The target is a pectinesterase inhibitor domain-containing protein from Chenopodium quinoa.

Target sequence: MVNIGIANASDTYAYLSSQNSQVPKSNGTSDTTMKNVYKLCASKYSYANDSLKSTLQDLSMENYDYASMHVMAASDYSNACHNAFKRYRDMDYPTVLKVREDGFNHICAVVLGIVDQLYSIDNRF

Starting minibinder: SSEERRERYKRLLRRLGKRSIKKIATASPEIADKMADILERIDDVIEGDDEQEMKDFLYEAFELLQQ

In silico complex, binder last:
């Protein structure tokens, strides 16, 4: 599950970077704002990817509380990208990005549930 | 659901006490002082049962643990 989330975040980063490079260079304020939002979102999915890589390390070390915190952070980075679009009333949130966000957050929720169970088992002794 | 998230945060907060004590014993004086402040606030944050407050506090505490 975590590796699937890492791949989703990496692919979403590539999508956002590709869309940003397709925004025309212009003196228009809306074009500059759009580029800045795509750039910000790409950075958020890069951070989300890094957070899930940290989750893998935490799980290998059986540090389940750290793993929970890193998965929560990954989900928050995805939400931060969505919120960046919402800041601008006239900017549509792309359907491709919405689908990827829903998939990513679903993966994070499943991982959190699994880590919750591992945490409970680990504390029995 | 909100109840599930609050329960998760409380479990993490209860674990944080032990981690804070260990960090105080091994960290620099500056980090140890900050972690001592965290340790003193844990029970009030749990009792408060506010989802956003618990989440923000956890992020603050775990950031210190990783320094």

All structures and outcomes here came from computation, and none was measured in an experiment.

## Trial 1: L12F/R19Q

The double swap L12F/R19Q ranked far worse than the starting design. On the binder's first helix, Leu12 had rested against the target's Asp65 and Ser68, while Arg19 formed a salt bridge with that same aspartate and leaned on target Tyr66. The variant could not be placed reliably on the target. Phenylalanine may have been too bulky, and neutral glutamine cannot form a salt bridge, but their effects could not be separated.

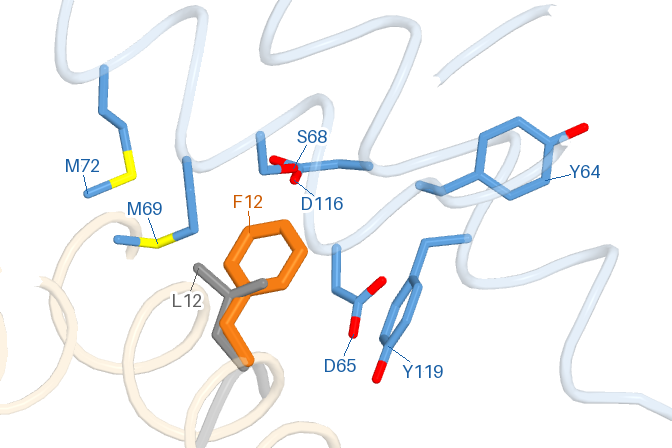
L12F overlaid on the earlier design's pose, with the old side chain gray, the new one orange and target residues, including Asp65 and Ser68, blue. Dashes in these pictures mark polar contacts in a single prediction; only those that persist from model to model count as bonds in the text.

## Trial 2: E4R/M54L

E4R/M54L was predicted to improve binding and became the running best. Neither position 4 in helix 1 nor position 54 in helix 3 touched the target consistently, before or after. Elsewhere, binder Leu16 settled against the target's Asp65, Tyr66 and Met69, while binder Tyr59 and Phe62 gave up some packing. The helices may have sat a little differently, though neither swap could be credited alone.

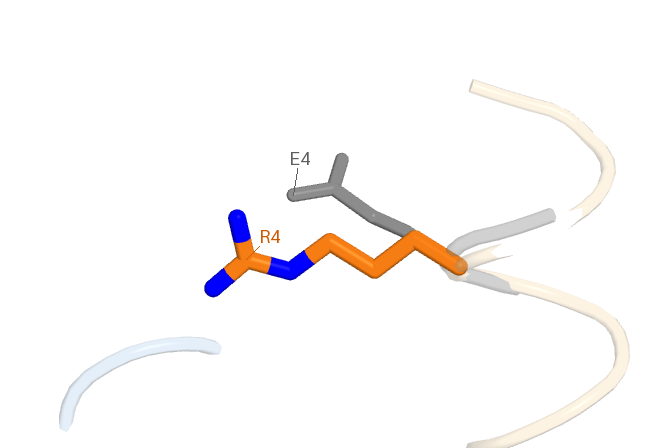
E4R on the binder, with no target residue near enough to be drawn.

## Trial 3: L58A

L58A left predicted binding about the same and was not kept. Leu58, in binder helix 3, had packed against target Met69, which the shorter alanine hardly reached. Binder Arg8 also lost its salt bridge to target Asp116, but binder Arg5 and Tyr9 picked up polar contacts with target Asp76. Gains and losses like these may have cancelled out.

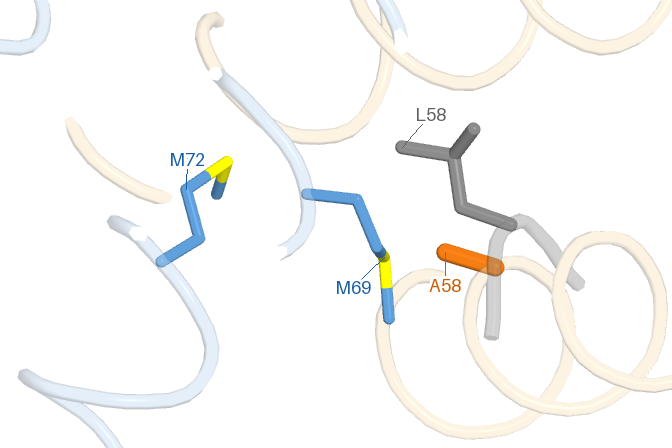
L58A beside the target's Met69 and Met72.

## Trial 4: R8A/L58F

By the score, R8A/L58F was far inferior to the running best. Arg8 in binder helix 1 had lain against target Leu112 and paired with Asp116, and binder Leu58 had touched target Met69. No dependable model of the new complex emerged. Alanine lacks both the reach and the charge of arginine, and a rigid ring at 58 might have crowded the methionine, so either swap could have done the damage.

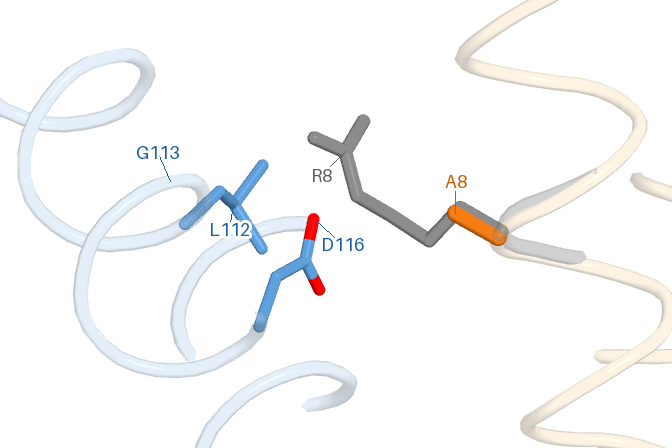
R8A superimposed on the earlier design's pose, near target Leu112, Gly113 and Asp116.

## Trial 5: Y9F/L16F

Y9F/L16F, which put two phenylalanines into helix 1, was predicted to impair binding severely. Binder Tyr9 had contacted target Met72, and binder Leu16 had nestled among the target's Asp65, Tyr66 and Met69. One swap removed a hydroxyl and the other added bulk. The variant's placement was too uncertain to show which mattered.

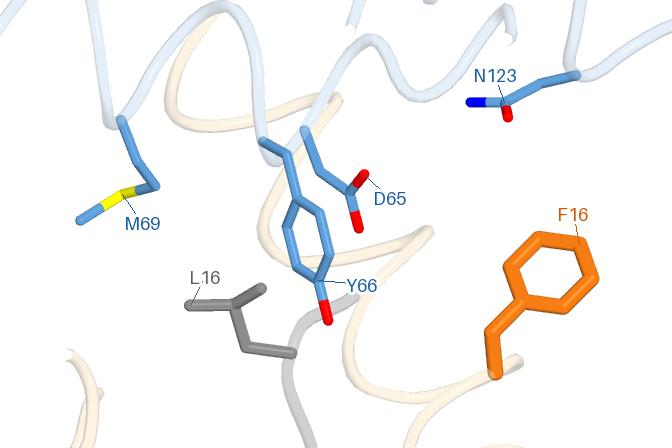
L16F laid over the earlier design's pose, with target Asp65, Tyr66 and Met69.

## Trial 6: R19K

R19K on its own ranked far worse. In the running best, binder Arg19 hydrogen-bonded to target Asn63, formed a salt bridge with Asp65 and packed against both Asp65 and Tyr66. Lysine kept the contacts with Asp65 but lost the other two partners. Positive charge was apparently not enough here: arginine's flat guanidinium group can donate hydrogen bonds in several directions while lying against a ring, which lysine's small amine does less well.

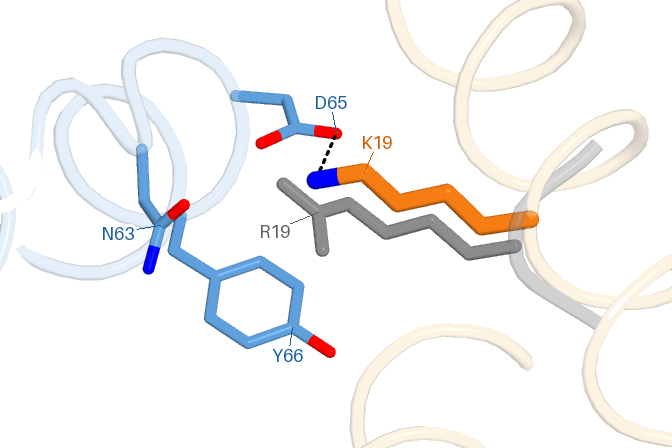
R19K among the target's Asn63, Asp65 and Tyr66.

## Trial 7: R11N/L16V

A large drop in rank followed R11N/L16V, which shortened two side chains on helix 1. Asparagine lost the salt bridge from binder Arg11 to target Asp116. Valine only grazed target Met69, whereas leucine had also covered Asp65 and Tyr66. Binder Arg8 and Arg19 lost polar contacts too, and new contacts from binder Tyr9 and Leu12 evidently did not compensate.

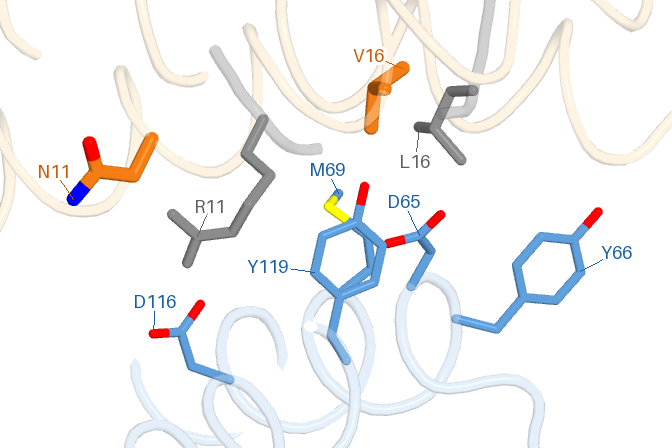
L16V and R11N, with target Asp65, Tyr66, Met69, Asp116 and Tyr119.

## Trial 8: R15E/L16F

R15E/L16F ranked about level with the running best, which stayed in place. Binder Arg15, in helix 1, had touched the target's Tyr119 and Asn123, and glutamate instead put a negative charge near target Asp65. That would normally be unfavorable, and the contacts did not explain the lack of a penalty. Binder Phe16 kept all of leucine's partners, which hinted that the ring alone was not the trouble in trial 5.

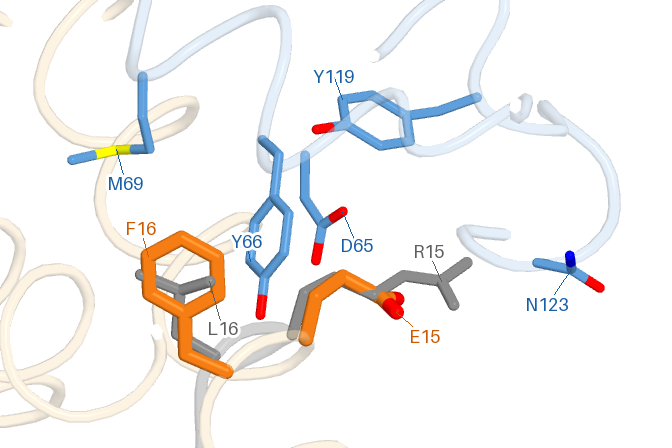
L16F and R15E, with target Asp65, Tyr66, Met69, Tyr119 and Asn123.

## Trial 9: R15I/K55I

R15I/K55I was predicted to impair binding greatly. Binder Arg15 had hydrogen-bonded to target Asn123, and Lys55 in binder helix 3 had formed a salt bridge with target Asp76. Isoleucine can do neither, and the variant found no convincing position on the target. Since Arg15 had been replaced without net cost in trial 8, the lost lysine was a plausible cause, though it was not tested alone.

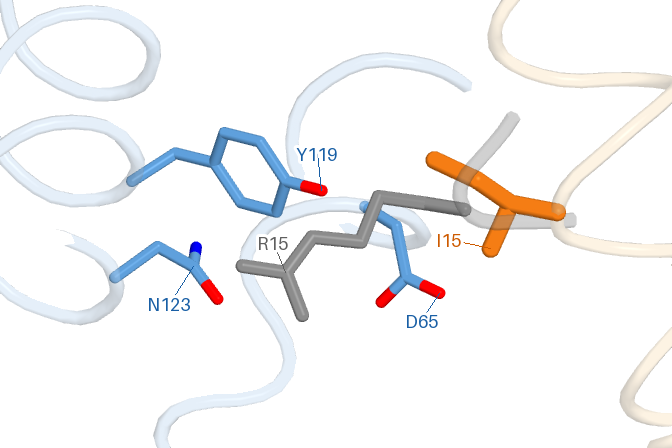
R15I near the target's Asp65, Tyr119 and Asn123.

## Trial 10: R19Y

The single swap R19Y was far inferior by the score. It removed the binder arginine that linked the target's Asn63, Asp65 and Tyr66, and the complex could no longer be modelled with confidence. Tyrosine offers a flat face and a hydroxyl, but no charge. Taken with the lysine result, this suggested that the site favors arginine's combination of charge and shape.

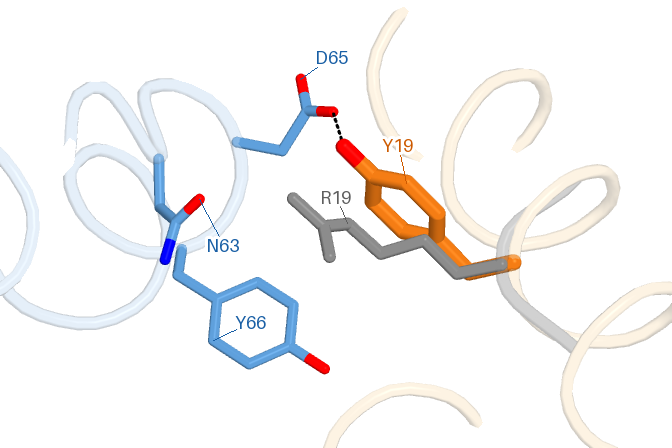
R19Y beside target Asn63, Asp65 and Tyr66.

## Trial 11: R19H/L58Y

With R19H/L58Y, the design ranked far worse than the running best. Its bound arrangement was too doubtful to read contacts from. Histidine is shorter than arginine and mostly uncharged, so it would be a poor partner for target Asp65. Tyrosine at binder position 58 also brought a larger, more polar group to the spot facing target Met69, which may have added to the loss.

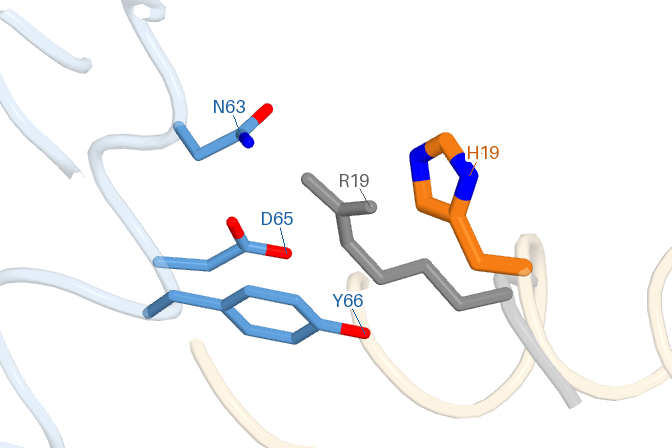
R19H overlaid on the earlier design's pose, with target Asn63, Asp65 and Tyr66.

## Trial 12: Y59F

Y59F ranked better and was carried forward as the running best. Tyr59, in binder helix 3, had hydrogen-bonded to target Asp76 and to the backbone of Met72 and Ala73. Phenylalanine gave up those bonds, kept the packing against Met69 and Ala73, and added packing against Met72.

A likely reading is that this mostly nonpolar patch suits a plain ring. A hydroxyl must shed water to enter an interface, and its new hydrogen bonds do not always repay that cost.

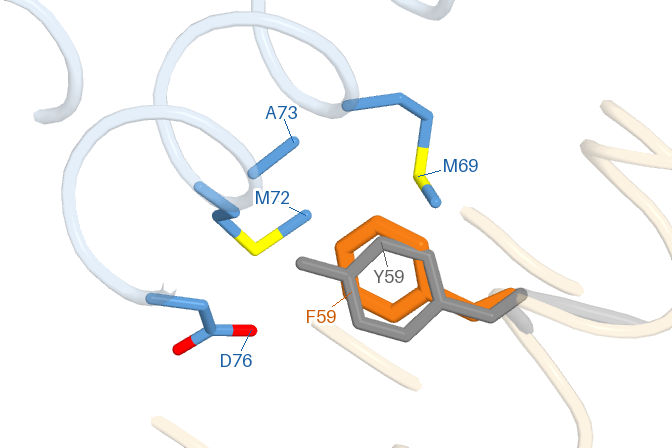
Y59F against the target's Met69, Met72, Ala73 and Asp76.

## Trial 13: F59W

Enlarging the same ring with F59W was predicted to impair binding. Tryptophan still touched the target's Met69 and Ala73 but no longer Met72, and binder Leu16 lost its contact with Met69. The double ring probably could not sit the way phenylalanine did, so a bigger side chain ended up with fewer packing partners.

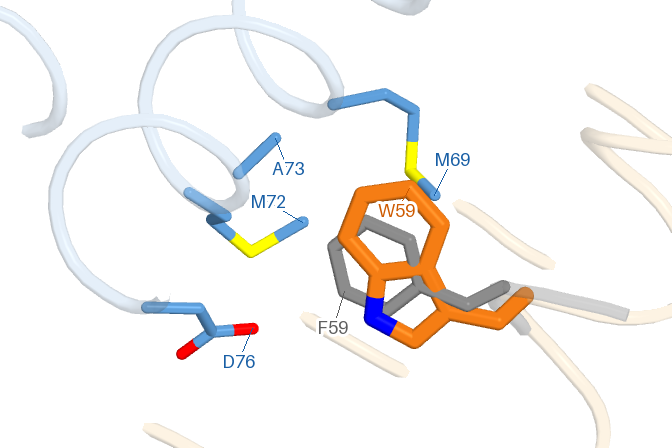
F59W with target Met69, Met72, Ala73 and Asp76.

## Trial 14: R11E

The charge reversal R11E ranked worse. Binder Arg11 had formed a salt bridge with target Asp116, while glutamate merely brushed target Asn123. An acidic side chain would be repelled by that aspartate, so the lost pairing was the simplest explanation. It also fitted trial 7, where a neutral asparagine lost the same bridge.

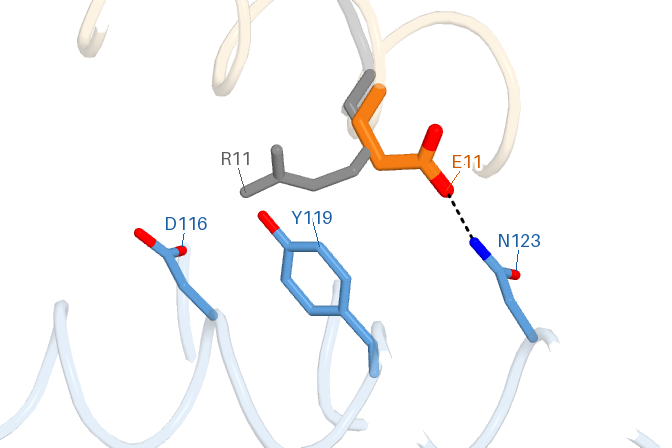
R11E near target Asp116, Tyr119 and Asn123.

## Trial 15: R11Y/R19M

R11Y/R19M fell far below the running best in rank. The two binder arginines had tied helix 1 to separate acidic residues on the target, Arg11 to Asp116 and Arg19 to Asp65. Both replacements were uncharged, and the prediction gave no trustworthy bound structure. Single swaps at each position had already ranked worse, so both may have contributed.

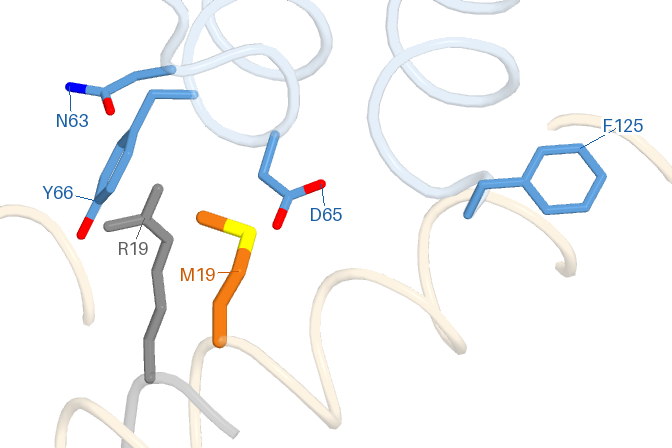
R19M with the target's Asn63, Asp65, Tyr66 and Phe125.

## Trial 16: S20L/A25K

S20L/A25K was superior by the score and became the running best. Both positions lie in binder helix 1, and neither held a lasting contact with the target in either design. Elsewhere, binder Leu12 stopped touching target Tyr119, so the contacts did not account for the gain. Leucine favors a helix more than serine does and might have steadied the binder, but that is conjecture, and the swaps were only tried together.

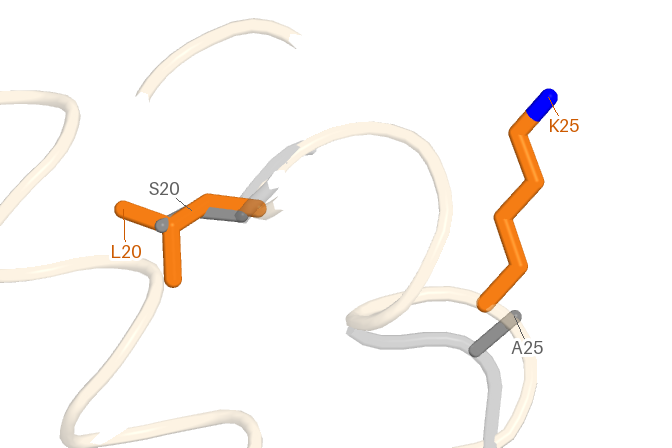
S20L and A25K on the binder, with no target residue close enough to appear.

## Trial 17: R8K/R15A

R8K/R15A was predicted to impair binding. Lysine at binder position 8 still lay against target Leu112 but lost the salt bridge with Asp116, despite keeping the charge. Alanine at 15 touched target Phe125, but gave up arginine's packing against Asp65 and Tyr119 and its hydrogen bond to the latter. Each swap cost a polar contact, and either could explain the decline.

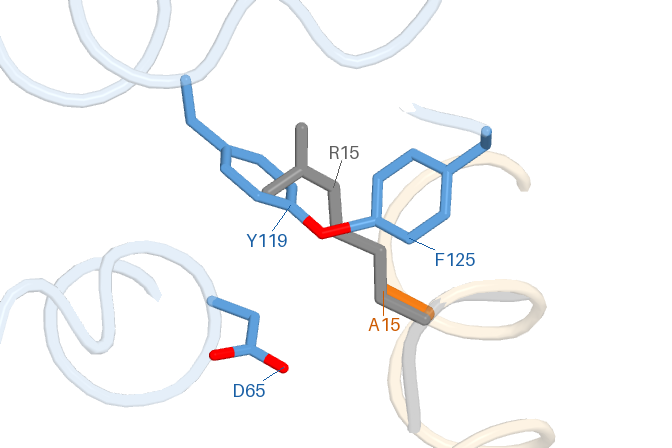
R15A beside target Asp65, Tyr119 and Phe125.

## Trial 18: R19K/F59R

The pair R19K/F59R ranked far worse. Binder Lys19 kept the salt bridge to target Asp65 and this time touched Tyr66, but again missed the hydrogen bond to Asn63. Binder Arg59 paired with target Asp76 at the expense of the ring's packing against Met69, Met72 and Ala73. Because R19K had caused a large drop by itself, the share due to F59R was unclear.

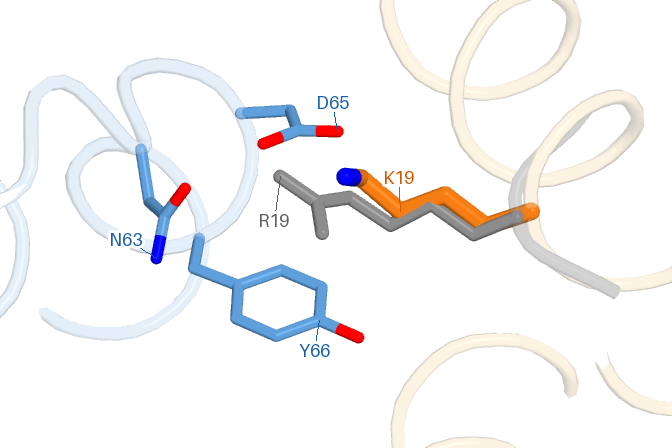
R19K shown with target Asn63, Asp65 and Tyr66.

## Trial 19: R19L/I38V

R19L/I38V was predicted to impair binding sharply. Leucine at binder position 19 made only glancing contact with target Tyr66 and had no polar group for Asn63 or Asp65. Nearby, binder Leu16 came away from the target's Asp65, Tyr66 and Met69. Position 38, in binder helix 2, had no regular contact with the target as either residue, which made the lost arginine the likelier cause.

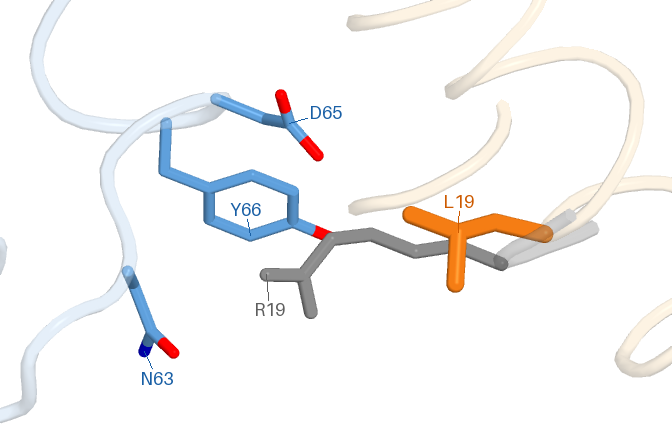
R19L next to the target's Asn63, Asp65 and Tyr66.

## The final design

The best design overall came from trial 16 and carried E4R/S20L/A25K/M54L/Y59F. It ranked far better than the starting design, and its interface was predicted with confidence. Of its five swaps, only Y59F was in steady contact with the target.

Final sequence: SSERRRERYKRLLRRLGKRLIKKIKTASPEIADKMADILERIDDVIEGDDEQELKDFLFEAFELLQQ

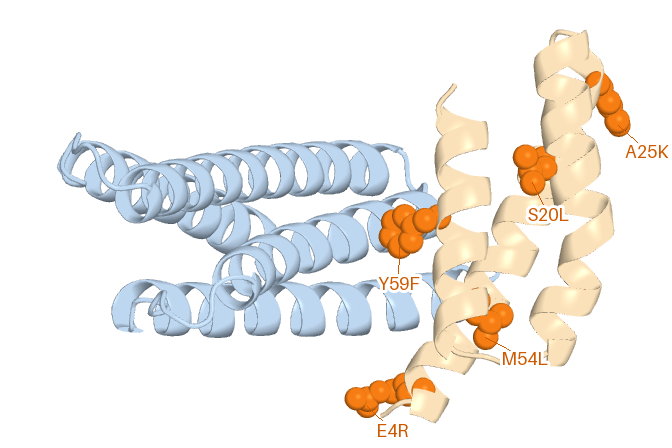
The whole final complex, with the target pale blue, the binder pale orange and the side chains that differ from the start as orange spheres.

## What this target wants

The predictions favor a binder that meets the target's aspartates with positive charges and covers its methionines with nonpolar side chains. The clearest preference is for arginine at binder position 19, facing target Asn63, Asp65 and Tyr66. Every variant that replaced it ranked far worse, even with lysine. Binder Arg8 and Arg11 pair with target Asp116, and binder Lys55 with target Asp76, although positions 8 and 55 were changed only in double swaps.

For the target's Met69, Met72 and Ala73, the predictions favor phenylalanine at binder position 59 over tyrosine or tryptophan. The binder's Tyr9, Leu12, Leu16, Leu58 and Phe62 complete the packing. There was some latitude: alanine at 58 made little difference, as did glutamate at 15 together with phenylalanine at 16.

By these predictions, the changes to avoid are replacing Arg19, reversing the charge at 11 and enlarging the ring at 59. Double swaps also cast doubt on aromatic residues at 12 or 58, phenylalanine at 9 and valine at 16. Positions away from the interface are worth exploring, since two of the three predicted gains came from them.